# Reading a Nanobody Interface, Edit by Edit

The target is a bacterial DNA-binding protein: MPKTKNLGIDLTPPAEVALAAEKGLALRRKYKRGGTNVGVARARDLKGRKSLSTQTIKRMVYFFQRHEIDKQAENFGNEDDPSAGYVAWLLWGGDPGRAWAEKLAAEIKASEGKPKDG

The starting nanobody, numbered sequentially along its chain: EVQLVESGGGLVQPGGSLTLSCAASGFTFSTTGMAWYRQAPGKKRELVAGISRQGYTKYMDSVKGRFTISRDNAKNSVYLQMNSLRAEDTAVYYCATNLSIRGVETLVWGQGTLVTVSS

All structures here are computed, so read every effect on binding as a prediction rather than a measurement.

## The CDR loops

Problem: What does p.Arg53Tyr, in CDR2, do to the starting design?

Solution: It ranks better and becomes the template, the running best on which edits are made. The start has no reliable pose, whereas Tyr53 lies against target Gln65, Glu68 and Arg98, hydrogen-bonding to Glu102 and, through its backbone, to Glu68. Removing a positive charge near target Arg98 may be what helps.

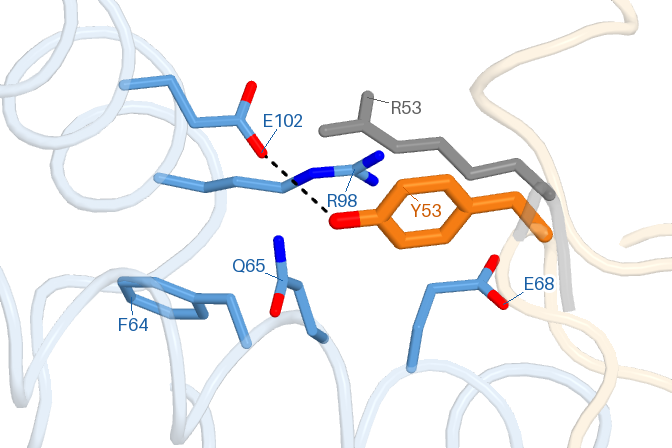
The edit p.Arg53Tyr, old side chain gray and new orange, with target Gln65, Glu68, Arg98 and Glu102 in blue. Here and below, any dashes link polar atoms that lie close in one sampled model; only those that persist from model to model count as bonds in the text.

Problem: How does p.Ser100Tyr fare in CDR3?

Solution: Predicted affinity increases, and the edit is kept. Serine only grazes target Asp95, while tyrosine rests on both Asp95 and Pro96, plausibly because aromatic rings stack well against proline. Binder Glu105 also gains a salt bridge to target Lys71, although Tyr53 loses its contacts with target Arg98 and Glu102.

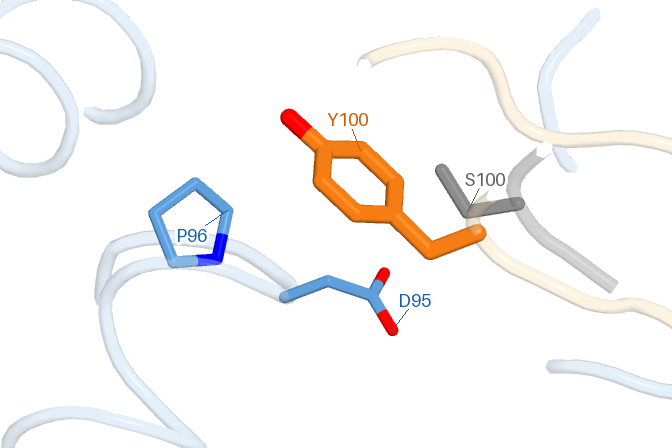
The edit p.Ser100Tyr beside target Asp95 and Pro96.

Problem: What follows from p.Gly33Leu + p.Ser52His, in CDR1 and CDR2?

Solution: The pair ranks far worse. In the template, the Gly33 backbone hydrogen-bonds to target Glu68 and Gln72, and Ser52 sits against target Ile69; the variant cannot be placed reliably. Larger side chains probably crowd this close approach, but the trial does not separate the edits.

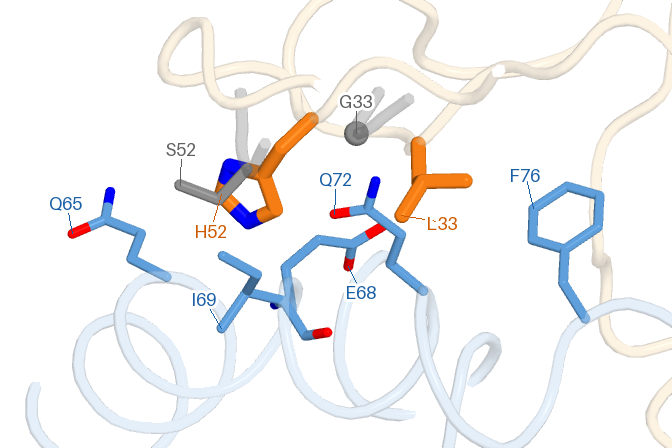
The edits p.Gly33Leu + p.Ser52His with target Glu68, Ile69 and Gln72.

Problem: And p.Gly50Trp + p.Gln54Ser, both in CDR2?

Solution: This variant is far inferior by the score. Gly50 had brushed target Ile69 and Gln54 had leaned on target Gln65, but now no dependable pose emerges. The bulk of tryptophan, the shortening at 54, or both could be responsible.

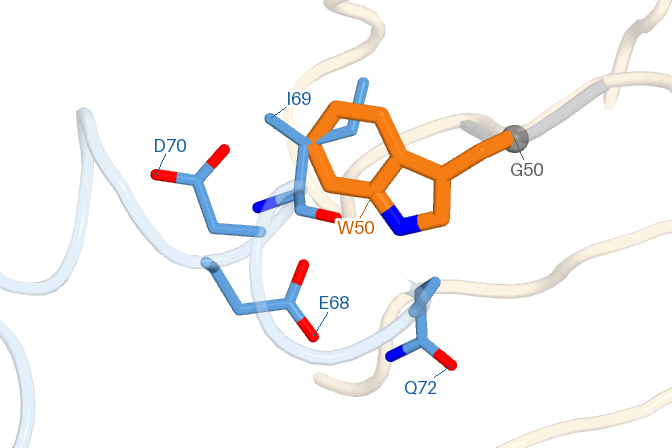
The edit p.Gly50Trp, laid onto the earlier design's pose, with target Glu68, Ile69, Asp70 and Gln72.

Problem: Where does p.Tyr56Leu + p.Leu107Arg, spanning CDR2 and CDR3, rank?

Solution: It is superior by the score, and both edits carry forward. Tyr56 scarcely reached target Ile69, and Leu107 scarcely reached target Glu74. Now Leu56 packs against target Arg66, while Arg107, rich in hydrogen-bond donors, bonds to the target backbone at Lys71, Gln72 and Ala73, where a helix ends. Binder Tyr53 regains target Arg98, and binder Asn98 loses a backbone hydrogen bond to target Gln72. Neither edit can take the credit alone.

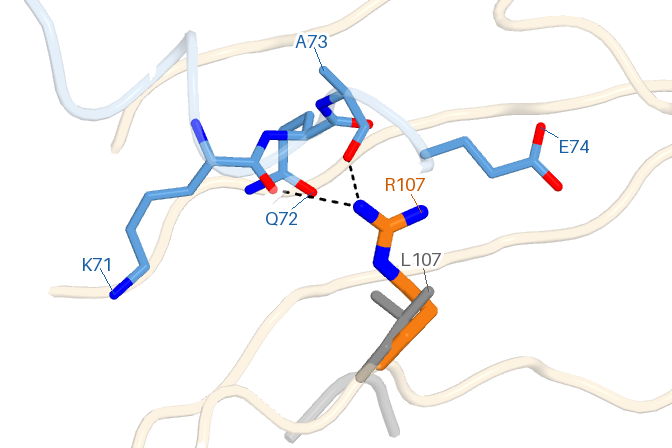
The edit p.Leu107Arg with target Lys71, Gln72, Ala73 and Glu74.

## Around target Pro96, Gln72 and Ile69

Problem: What happens when p.Tyr100Ile exchanges a ring for a branched chain?

Solution: Predicted affinity decreases sharply. Isoleucine keeps the contact with target Asp95 but misses Pro96, and binder Asn98 loses its hydrogen bond to the target Lys71 backbone. Since serine also misses Pro96, the ring's reach seems to matter.

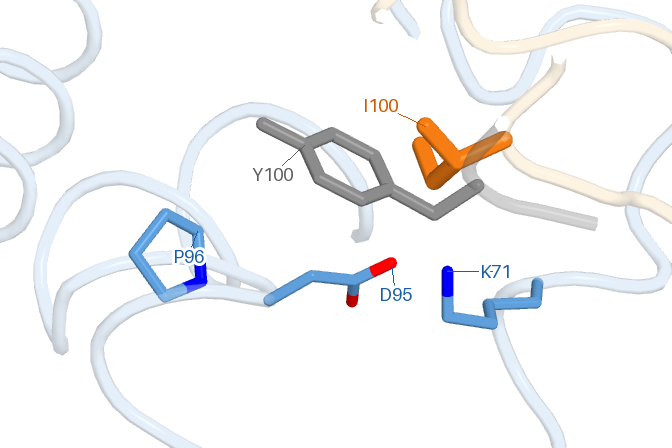
The edit p.Tyr100Ile with target Lys71, Asp95 and Pro96.

Problem: How does the template respond to p.Ala35Leu in CDR1?

Solution: The edit is predicted to weaken binding greatly. Alanine's methyl group fits against target Gln72, whereas leucine leaves the complex without a convincing arrangement. There is probably too little room for it.

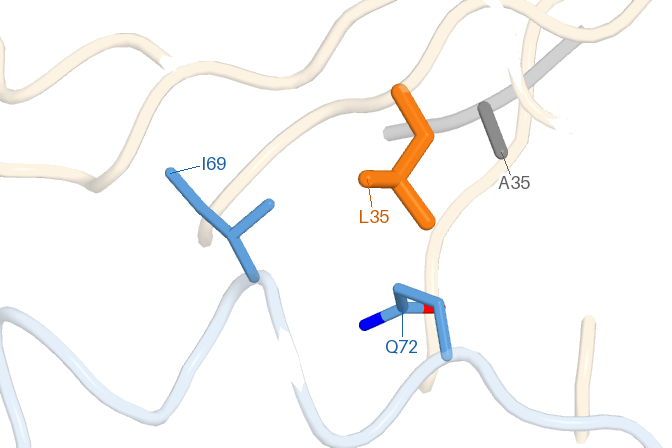
The edit p.Ala35Leu near target Ile69 and Gln72.

Problem: What does reversing a CDR3 charge with p.Arg107Asp do?

Solution: The design ranks far worse. Arginine's hydrogen bonds to the backbone of target Lys71, Gln72 and Ala73 give way to an uncertain pose. Aspartate's side chain cannot donate to backbone carbonyls, and target Glu74 may repel it.

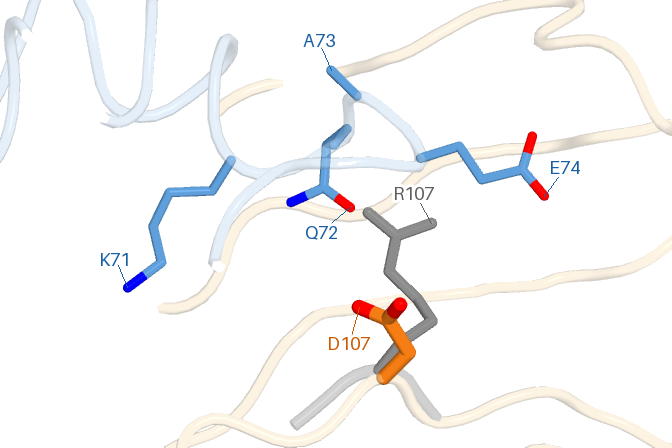
The edit p.Arg107Asp, laid onto the earlier design's pose, with target Lys71 through Glu74.

Problem: Suppose the edit is p.Arg107Gly instead?

Solution: Predicted affinity decreases steeply. With no side chain to reach the target backbone, Gly107 makes no lasting contact. Binder Gly33 also loses its backbone hydrogen bond to target Gln72.

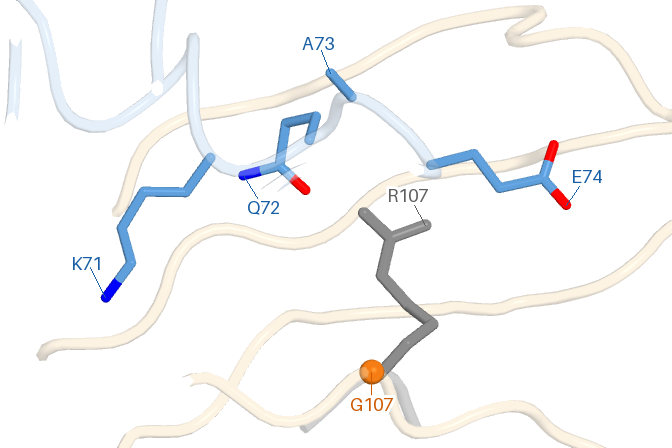
The edit p.Arg107Gly with target Lys71 through Glu74.

Problem: In CDR2, what is the effect of p.Ser52Lys?

Solution: It is far inferior by the score. Serine nestles against target Ile69, while lysine yields no trustworthy pose. Together with the histidine-containing pair, this suggests that position 52 has little space, though charge may contribute.

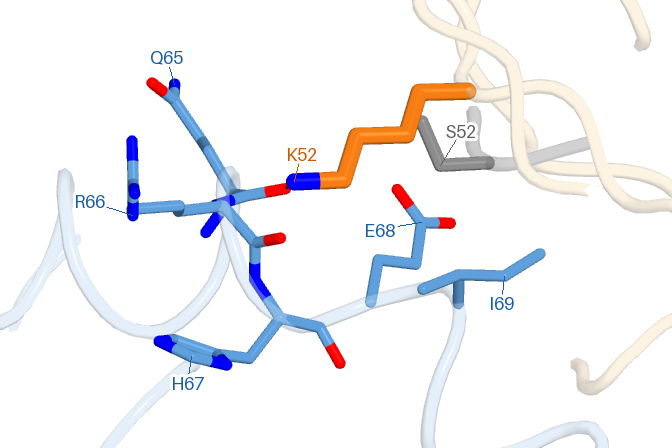
The edit p.Ser52Lys with target Gln65, Arg66, Glu68 and Ile69.

Problem: How does an aromatic side chain do in p.Arg107Tyr?

Solution: It ranks much worse, so the template keeps arginine. Tyrosine still bonds to the backbone of target Lys71 and Ala73, but not Gln72. Hydrogen bonds from binder Gly33 to target Gln72 and from framework Tyr37 to the target Glu74 backbone also disappear. The rigid ring may disturb the surrounding fit.

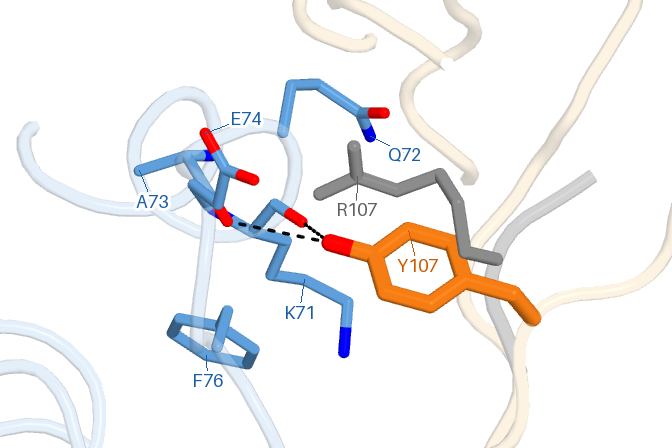
The edit p.Arg107Tyr with target Lys71 through Glu74 and Phe76.

## Around target Glu68, Phe76 and their neighbors

Problem: What comes of p.Tyr53Ser in CDR2?

Solution: The ranking is about the same, and the template stays. Serine gives up the ring's packing with target Gln65, Glu68 and Arg98, but keeps the backbone hydrogen bond to Glu68 and adds one from its hydroxyl. Binder Thr31 and Gln54 lose contacts with target Arg98 and Gln65, respectively. The new bond may compensate, and the first trial's gain may owe more to removing arginine than to adding a ring.

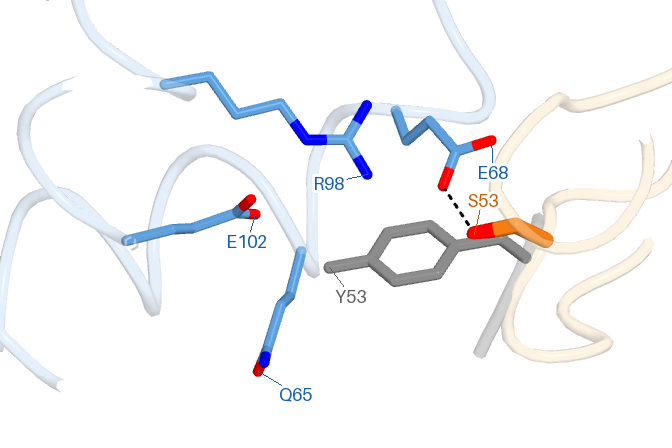
The edit p.Tyr53Ser with target Gln65, Glu68, Arg98 and Glu102.

Problem: How does p.Glu105Tyr, in CDR3, compare with the template?

Solution: It is predicted to strengthen binding and joins the template. Glutamate formed a salt bridge with target Lys71 and touched Phe76, Gly77 and Tyr86, but sat near the similarly negative Asp95. Tyrosine gives up the bridge, keeps that packing, and both touches and hydrogen-bonds to Asp95. Replacing repulsion with a hydrogen bond apparently outweighs the loss.

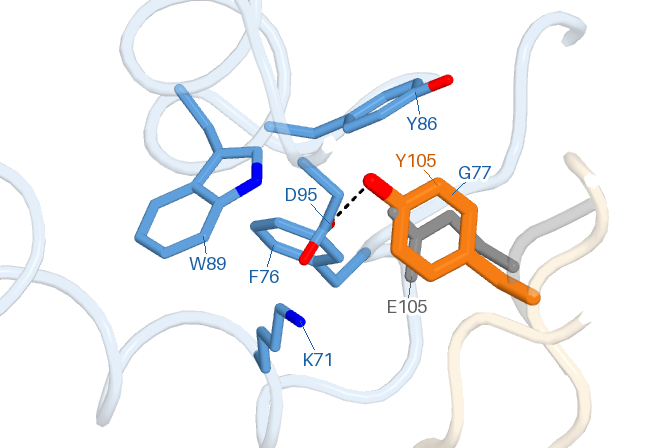
The edit p.Glu105Tyr among target Lys71, Phe76, Gly77, Tyr86 and Asp95.

Problem: With Tyr105 in the binder, what does p.Tyr53Ser do?

Solution: Predicted affinity is again little changed, and Tyr53 stays. Serine trades packing against target Gln65 and Glu68 for an added hydrogen bond to Glu68. Binder Tyr37 and Ser52 gain contacts with target Glu74 and Glu68, while binder Thr31, Asn98 and Tyr100 lose contacts with target Arg98, Lys71 and Pro96, respectively. Touching Pro96 is therefore unlikely to be the whole value of Tyr100.

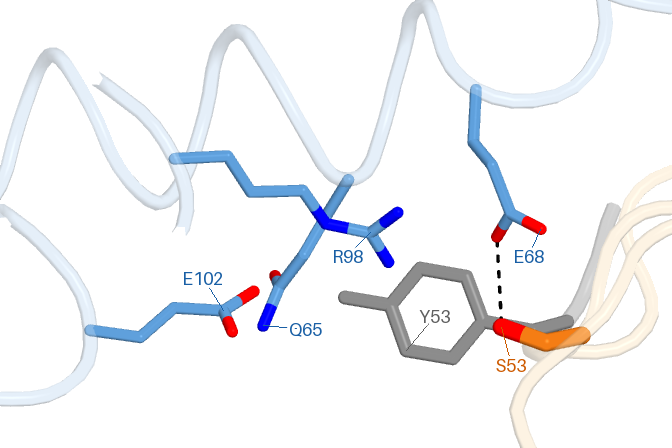
The edit p.Tyr53Ser beside target Gln65, Glu68 and Arg98.

Problem: What about p.Leu56Ile, which moves a branch point in CDR2?

Solution: The two rank about level, and leucine is retained. Both lie against target Arg66, suggesting that this contact accepts either aliphatic shape.

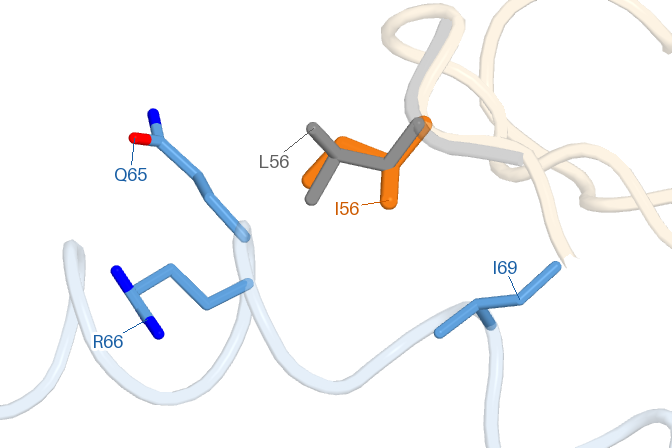
The edit p.Leu56Ile with target Gln65, Arg66 and Ile69.

Problem: Where does p.Arg107Asn leave the design?

Solution: It is roughly equal by the score, and the template is unchanged. Arginine here bonds to the backbone of target Lys71 and Ala73; asparagine bonds to that of Glu74. Binder Tyr37 and Leu47 gain packing with target Glu74 and Gln72, and Tyr105 gains a bond to the target Asp95 backbone. Meanwhile, binder Gly33 loses its bond to target Gln72, and binder Asn98 releases target Lys71. Similar losses accompanied much poorer variants, so they alone cannot explain those results.

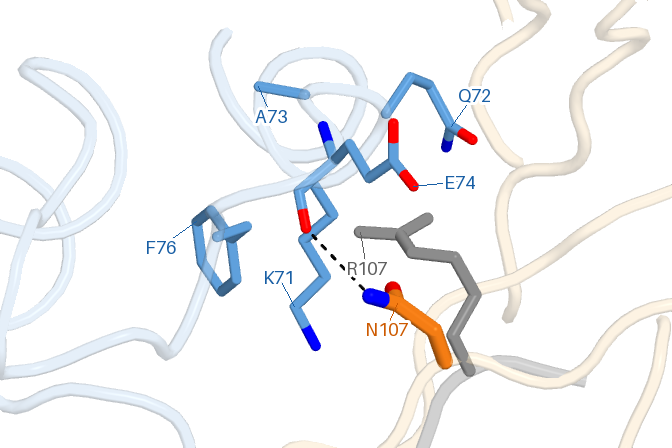
The edit p.Arg107Asn with target Lys71 through Glu74 and Phe76.

## The whole interface

The best design carries p.Arg53Tyr + p.Tyr56Leu + p.Ser100Tyr + p.Glu105Tyr + p.Leu107Arg. It ranks far better than the start, with a confidently predicted interface.

Its sequence is: EVQLVESGGGLVQPGGSLTLSCAASGFTFSTTGMAWYRQAPGKKRELVAGISYQGLTKYMDSVKGRFTISRDNAKNSVYLQMNSLRAEDTAVYYCATNLYIRGVYTRVWGQGTLVTVSS

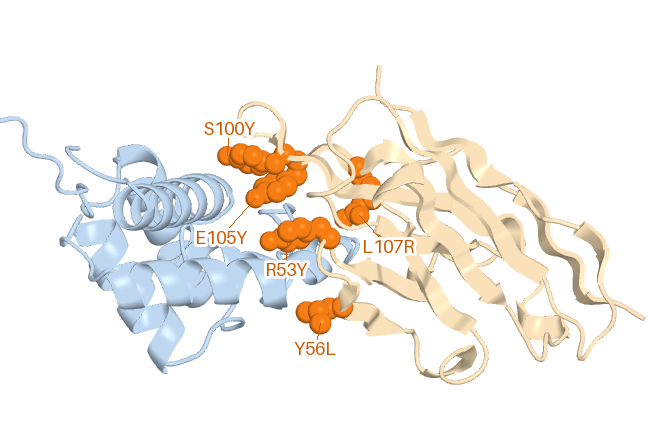
The final complex, target pale blue and binder pale orange, with side chains that differ from the start as orange spheres.

In CDR3, the predictions favor tyrosine at 100, against target Asp95 and Pro96, and at 105, against target Phe76, Gly77, Tyr86 and Asp95. At 107 they favor a nonaromatic hydrogen-bond donor facing the target backbone: arginine or, in the one template tested, asparagine.

Along the target helix bearing Glu68, Ile69 and Gln72, they favor keeping the binder's small Gly33, Ala35 and Ser52, and perhaps Gly50, though both glycines were changed only in pairs. Position 53 accepts tyrosine or serine, and 56 accepts leucine or isoleucine. Binder Lys58 forms a salt bridge with target Asp70, but no trial tests its importance.

The predictions argue against bulk at those small positions, arginine at 53, serine or isoleucine at 100, a negative charge at 105, and aspartate, glycine or tyrosine at 107.